Designing an antibody Fv against a bacterial ArsR-type helix-turn-helix protein

How can a binder cover a surface on which opposite charges lie close to nonpolar side chains? Burying a charge costs it its water, so it usually needs a partner, while nonpolar patches call for a matching shape. This site, on a bacterial HTH arsR-type domain-containing protein, mixes arginines, glutamates and histidines with methionine and leucine.

Target sequence: MATKAKSASPALTDLRALEQAAECLKTLAHPHRLRMVQMLLRGRYTVGELAEACGIASHMASEHLRLMQRCGFLTSEKDGRRAYYQVAEPHLADLMRCVEARFGG

Starting Fv: VH: EVQLQESGPSLVKPSQTLSLTCSVTGDSVTDDDWSWIRKFPGNKLEYMGYIDERGRTAYHPSLKSRISITRDTSKNQYYLQLNSVTTEDTATYYCARDPLEYWGQGTSVTVSS VL: DIVLTQSPATLSVTPGDSVSLSCRASQSFDFGLHWYQQKSHESPRLLIKYTTELVSGIPSRFSGSGSGTDFTLSINSVETEDFGMYFCQQSGENYITFGGGTKLEIK

The predicted pose of the binder on its target:
């Protein structure tokens, strides 16, 4: 017989943690940043390829990627002369699935 | 260490084309985004445009009809051409690597009869 | 266009004074504010990137602060080599703009 734990509902998240979460969510609040995340969840791309997909300069794509890296969504590594970013936050895929379900992606 | 150096004429007549060269050492023009900036008399700075590592360009809206930025990867150089200059194009011209951390020394260009 | 307004236009101080230079943007922007120093006959030198990040090799007497549309460059105990022009700069995806500059000069 599996006994379900009789814990109360989880305590509400501390407001300081929610302030941090709000800043990270603001980081995703840009169509080019959302597009880059969408692509990085599906494959491996250089900064230049991400920039091309968004129709922006490579240095501007780097600025967007840096913002997302600073809040912990992405990590980066160099492979020869090229930098690659990858998703570091395991729950980012879930967030993007919600976005895609709501807005048709 | 990345170094940039501008070269070209210091005097250009109105209606002519201003042509400048930026020579890059310590990095490849195919590895980053490269820009031109100018400083007018009176210390006003204007970002003129860039060429990215894939050779795509974008230009300040006020210059779009007159400006061209190109590169020669075999010489590791990139270039500014500004057509139909007027005295209002008199400025010090800088080349730089974006995001504007490395700048050339600048070259003074006077547009005058 | 994002217009950056720097004030004051000229700031006259004695070495050892501490000063603050203001940069105000006409609207908010994405990538933080950058600060440059330019001395006579030299190219601009990046001091602060992304509003608060001190560039390697820049003295710790320089610091940046601000958010939204209001930004400040602070210099604690101005030294004689600090006199010159200071510019703020913002980056938009399609458009980089600079402030009009503040001249820091000896009183």

Numbering is sequential along each chain. Binder residues are labelled VH or VL, and unlabelled residues belong to the target. Each candidate is made from, and compared with, the best design so far, called the reference. All structures and effects here are model predictions, untested by experiment.

1. With VL Phe31Arg and VL Glu53Lys, the candidate scores far below the starting design. No reliable pose emerges, so only the old contacts guide us. VL Phe31 lies against Met60, Glu63, His64 and Leu67, and VL Glu53 forms salt bridges with Arg66 and Arg70. Placing positive charges on a partly nonpolar patch and beside two arginines is plausibly costly.

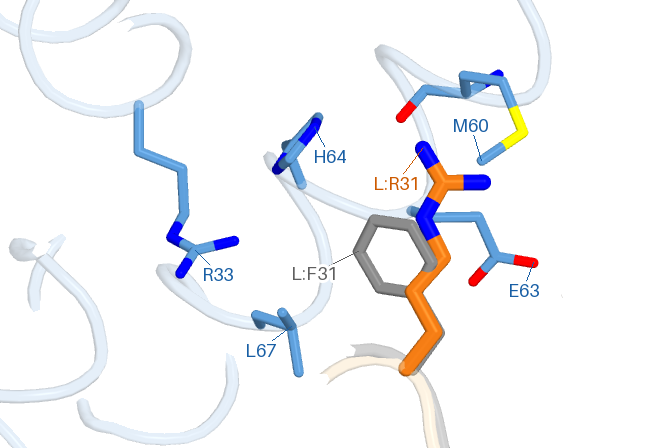
VL Phe31Arg overlaid on the earlier pose near Met60, Glu63, His64 and Leu67, with the old side chain gray, the new one orange and target residues blue. Only one of the repeated predictions is pictured each time, with dashes for its possible hydrogen bonds; only those that persist from model to model count as bonds in the text.

2. Combining VH Asp31Asn with VL Tyr50Leu is predicted to weaken binding greatly, again without a trustworthy pose. Asparagine lacks the charge with which VH Asp31 pairs with Arg81. Leucine lacks the hydroxyl and ring of VL Tyr50, which hydrogen-bonds to Glu63 and rests on Arg66. Either loss could be responsible.

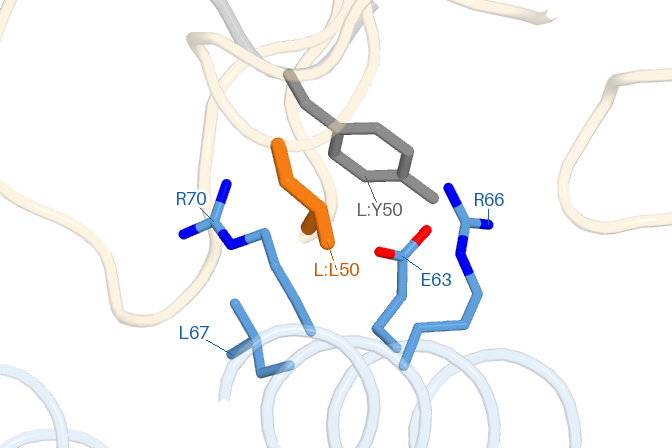
VL Tyr50Leu beside Glu63, Arg66, Leu67 and Arg70.

3. VH Asp98His and VL Lys49Arg give a candidate that scores above the reference and replaces it. In CDR-H3, the aspartate only grazes His59, whereas the histidine packs against it. VL 49, a framework position, has no steady contact before or after, and VL Ser91 gains a hydrogen bond to Glu63. The ring contact is an attractive explanation, though the mutations are not tested separately.

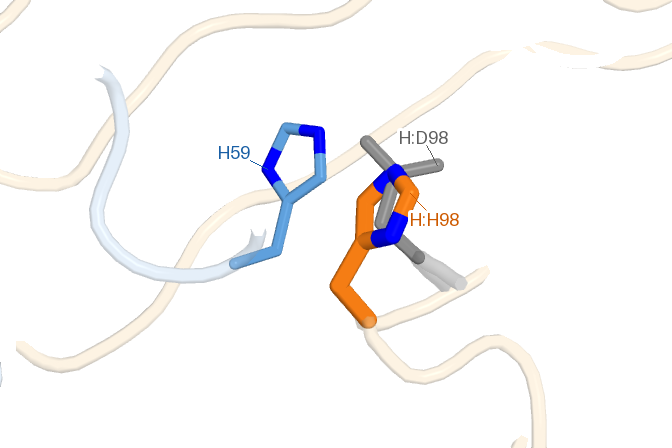
VH Asp98His beside His59.

4. The candidate carrying VL Phe31Leu and VL Thr51Ala is predicted to bind more tightly and becomes the reference. Leucine covers Met60, Glu63 and His64 as phenylalanine does, and neither residue at VL 51 holds a target contact. Elsewhere, VL Asp30 gains contacts with His30 and Arg33, and VH Tyr50 reaches Met60, while VL Tyr50 loses its bond to Glu63. The gain may reflect a subtle resettling of the loops.

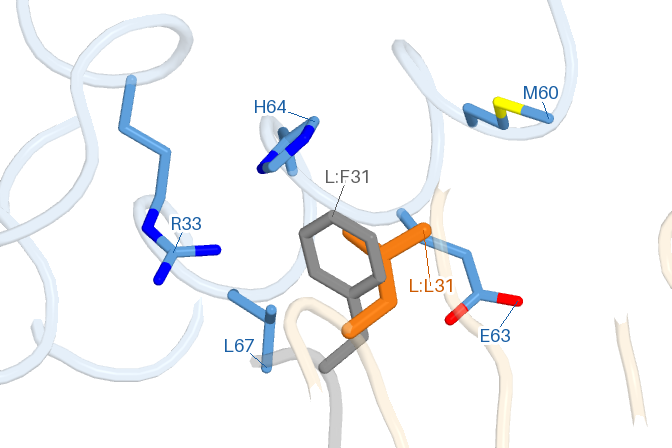
VL Phe31Leu near Arg33, Met60, Glu63, His64 and Leu67, with the old binder overlaid on the new pose.

5. VL Tyr50Phe together with VL Ser91Phe scores below the reference. The ring at VL 50 still lies across Glu63, Arg66, Leu67 and Arg70. VL 91 exchanges its hydrogen bond to Glu63 for packing on His59, Met60 and Glu63, and VL Glu53 loses its bridge to Arg66. Extra packing probably does not repay depriving a carboxylate of a donor.

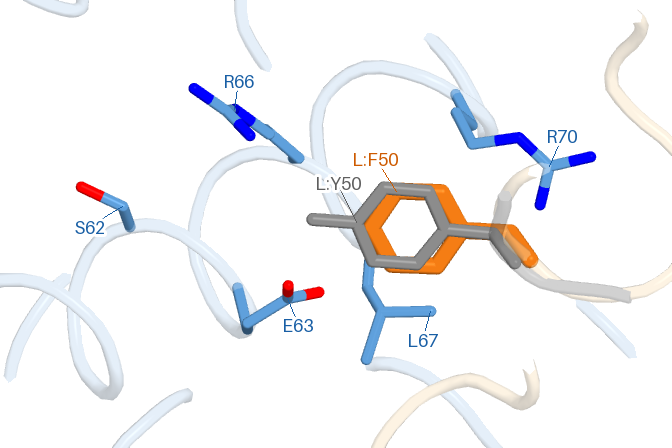
VL Tyr50Phe beside Glu63, Arg66, Leu67 and Arg70.

6. Weaker binding is predicted for VH His98Leu with VL Ser91Asn. Leucine still touches His59, and asparagine keeps the bond to Glu63 while adding packing on it and Met60. These contacts do not explain the decline, although hydrogen bonds from VL Asp30 to Arg33 and from VL Glu93 to His32 disappear.

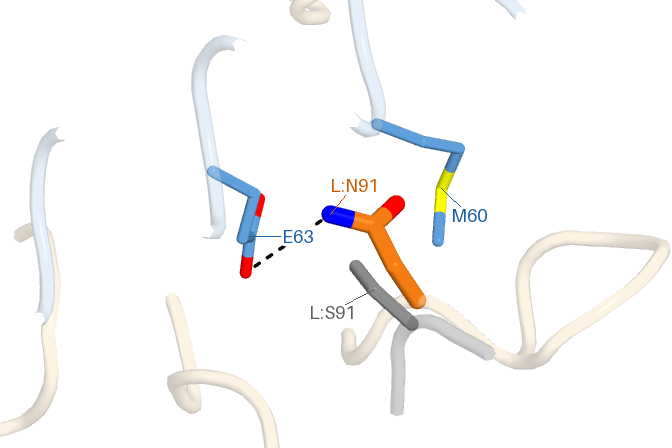
VL Ser91Asn beside Met60 and Glu63.

7. Pairing VH Asp31Glu with VL Ser91Phe puts the candidate far below the reference. The longer acid leaves Arg81 to bridge with Arg82, and phenylalanine again removes the serine's bond to Glu63. Both candidates containing VL Phe91 fare poorly, which casts suspicion on it, but the shifted salt bridge may also contribute.

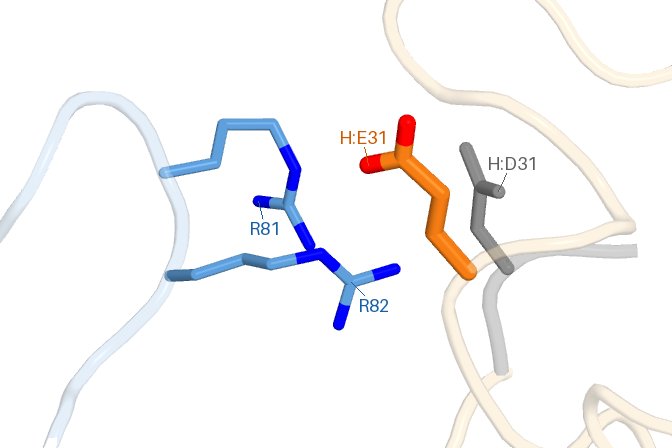
VH Asp31Glu beside Arg81 and Arg82.

8. VH Asp52Ile plus VL Leu31Ile is predicted to bind much more weakly. At VH 52, a glancing contact with Ala57 becomes packing. At VL 31, isoleucine keeps Glu63 and His64 but loses Met60, and neighbouring VL Gly32 loses its backbone hydrogen bond to Glu63. Isoleucine branches closer to the backbone than leucine, which may crowd this loop.

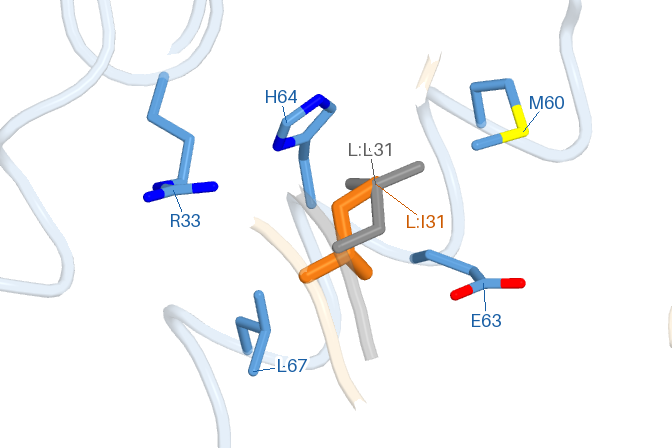
VL Leu31Ile near Met60, Glu63, His64 and Leu67.

9. With VH Arg56Ser and VL Gly32Val, the score falls far below the reference. Serine gives up the arginine's salt bridge to Glu52. Valine touches Leu67, but the backbone bond to Glu63 goes, as does the contact of VL Leu31 with Met60. Having no side chain, glycine may be what lets CDR-L1 approach this helix so closely.

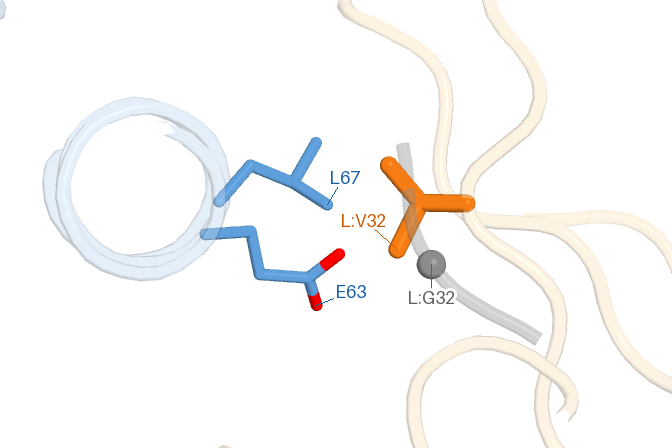
VL Gly32Val beside Glu63 and Leu67.

10. The mutations VL Asp30Ser and VL Glu53Leu weaken predicted binding. Serine retains the backbone bond to Arg33 but no longer packs on His30. Leucine merely brushes Arg70, where glutamate bridges both Arg66 and Arg70. Together with candidate 1, this suggests that the arginine pair wants an acid opposite it.

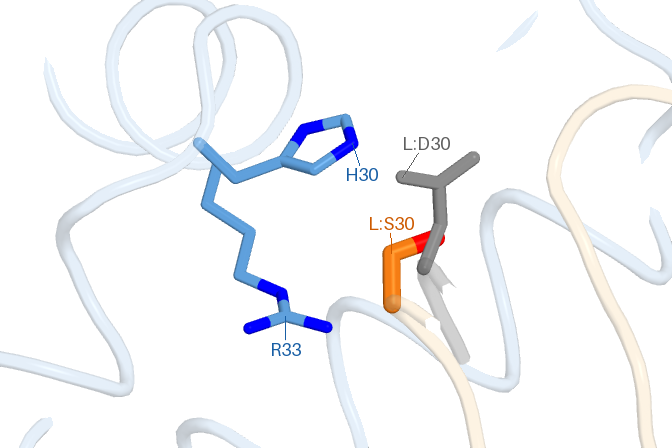
VL Asp30Ser beside His30 and Arg33.

11. VL Leu31Phe with VL Asn94Asp scores about level with the reference, which is kept. Phenylalanine covers the same three residues as leucine and adds Leu67, while VL 94 stays without a steady contact. Both side chains seem acceptable at VL 31, so leucine cannot simply be credited for candidate 4. The VH Asp31 bridge to Arg81 and VH Tyr50 contact with Met60 vanish here, suggesting that neither is indispensable.

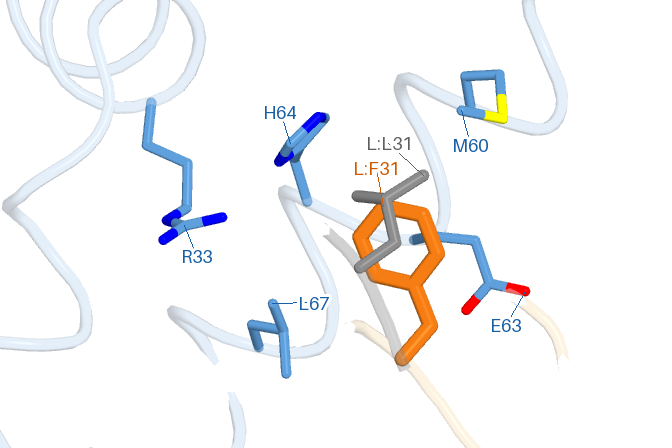
VL Leu31Phe near Met60, Glu63, His64 and Leu67.

12. Much weaker binding is predicted when VH Tyr50Trp accompanies VL Gly32Lys. Tryptophan keeps the tyrosine's contacts with Ala57, His59 and Met60. Lysine packs on Glu63 and Leu67 without forming a salt bridge, and the glycine's backbone bond is lost. As with valine at this position, VL Leu31 loses Met60, supporting the inference that a side chain at VL 32 displaces the loop.

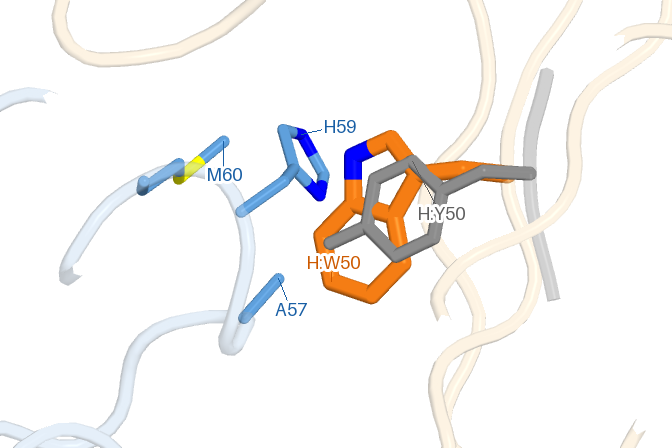
VH Tyr50Trp beside Ala57, His59 and Met60.

13. The candidate with VH Asp52Phe and VL Leu31Arg scores far below the reference. Phenylalanine extends over Ile56 and Ala57, but nearby VH Arg54 trades its bridge with Glu52 for one with Glu49. VL Arg31 hydrogen-bonds to His64, yet leaves Met60 and approaches the like charge of Arg33. Repulsion may contribute, as may bulk at VH 52, where isoleucine also accompanies a large drop.

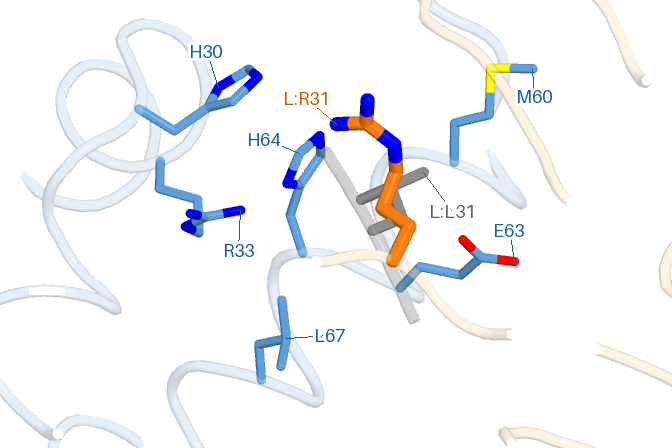
VL Leu31Arg near Arg33, Met60, Glu63 and His64.

14. VL Thr52Val and VL Ser91Asn together are predicted to bind far more weakly. Valine resembles threonine in shape but lacks its hydroxyl, so a hydrogen bond to Arg70 becomes a faint touch. Asparagine again bonds to Glu63. The lost hydroxyl is a likely cost, though VL Asn91 also occurs in the lower-scoring candidate 6 and may share responsibility.

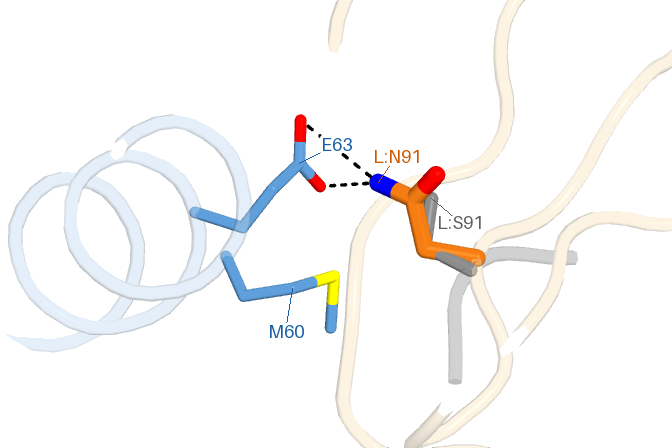
VL Ser91Asn beside Met60 and Glu63.

15. Introducing VH Asp33Leu and VL Glu93Leu yields a score below the reference. The aspartate hydrogen-bonds to the backbone of Ser58 and His59 and to the His59 side chain, whereas leucine only packs there. At VL 93, bonds to His32 and His64 give way to a backbone bond with His59. The pose shifts, suggesting that these directional acid contacts help position the Fv.

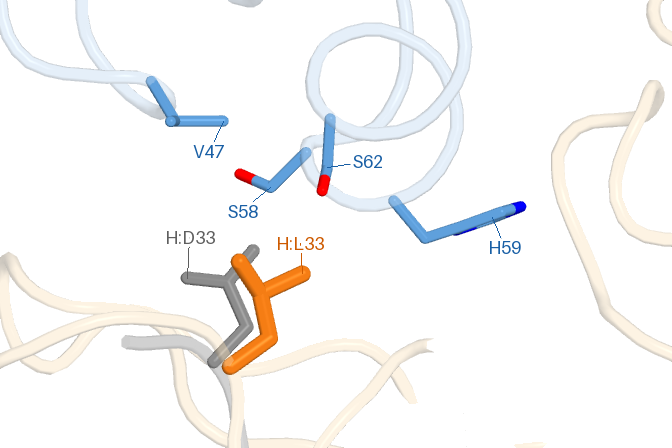
VH Asp33Leu near Ser58, His59 and Ser62, with the old binder overlaid on the new pose.

16. With VH Asp27Trp and VH Trp34Tyr, the candidate is predicted to bind more tightly and becomes the reference. Neither old residue has a steady target contact. The new tryptophan just grazes Arg81, and the tyrosine makes no lasting contact. The interface does not explain the gain, though an effect on the shape of CDR-H1 is possible.

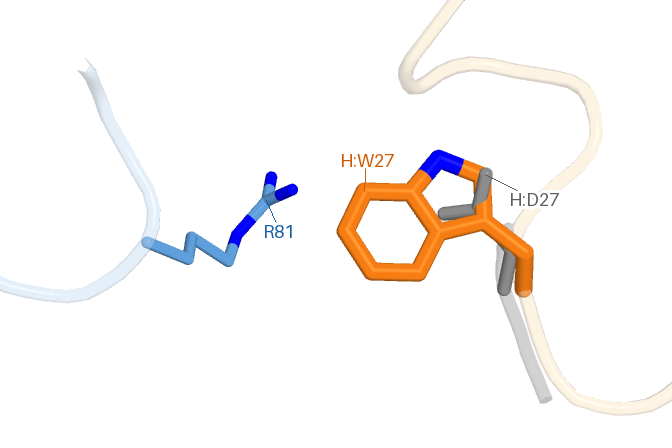
VH Asp27Trp near Arg81.

17. VL Asp30Gln combined with VL Tyr50Trp scores below the reference. Glutamine hydrogen-bonds to Arg33 and the Lys26 backbone but abandons His30. Tryptophan covers the same four residues as tyrosine, while VL Thr52 loses its bond to Arg70 and VL Leu31 loses Met60. The larger side chains may unsettle their neighbours.

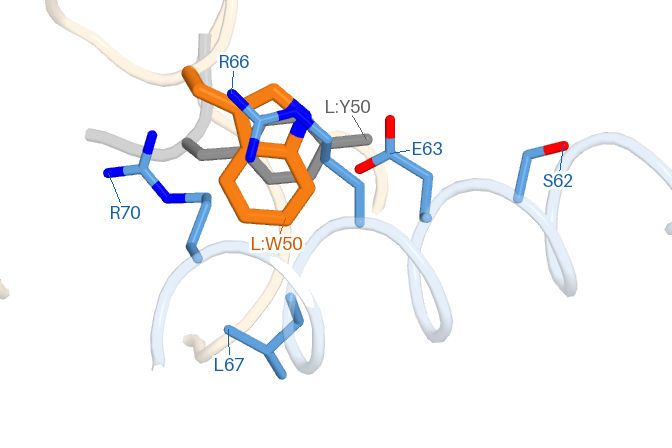
VL Tyr50Trp beside Glu63, Arg66, Leu67 and Arg70.

Candidate 16 is the best overall, scoring far above the start with a confidently predicted interface. It carries VH Asp27Trp, Trp34Tyr and Asp98His, and VL Phe31Leu, Lys49Arg and Thr51Ala.

Final Fv: VH: EVQLQESGPSLVKPSQTLSLTCSVTGWSVTDDDYSWIRKFPGNKLEYMGYIDERGRTAYHPSLKSRISITRDTSKNQYYLQLNSVTTEDTATYYCARHPLEYWGQGTSVTVSS VL: DIVLTQSPATLSVTPGDSVSLSCRASQSFDLGLHWYQQKSHESPRLLIRYATELVSGIPSRFSGSGSGTDFTLSINSVETEDFGMYFCQQSGENYITFGGGTKLEIK

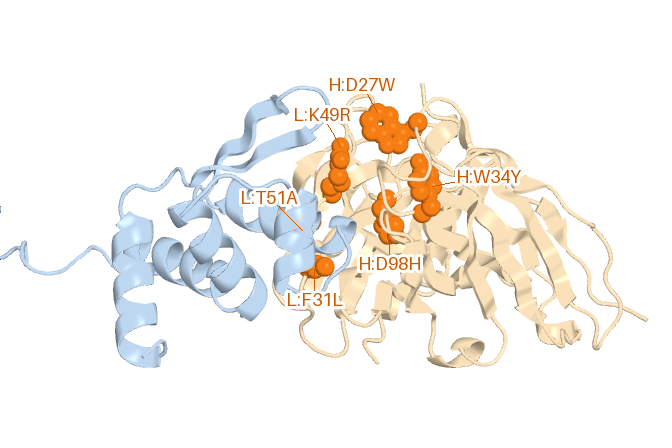
The final complex, with the target pale blue, the binder pale orange and side chains that differ from the start as orange spheres.

What does this target want? Because the mutations come in pairs, individual preferences remain inferences. In VL, the predictions favor leucine or phenylalanine at 31 over Met60 and His64, with Gly32 and a small donor, Ser91, bonding to Glu63. They favor Tyr50, Thr52 and Glu53 facing Arg66 and Arg70, and the acids Asp30 and Glu93 facing His30, His32 and His64. In VH, they favor Asp33, Tyr50 and His98 around the target's His59, Arg54 and Arg56 opposite Glu52, and Asp31 near Arg81.

The predictions argue against positive charge at VL 31 or 53, isoleucine at VL 31, a side chain at VL 32, and added bulk at VL 91 or VH 52. More generally, they disfavor trading a salt bridge or hydrogen bond for nonpolar packing.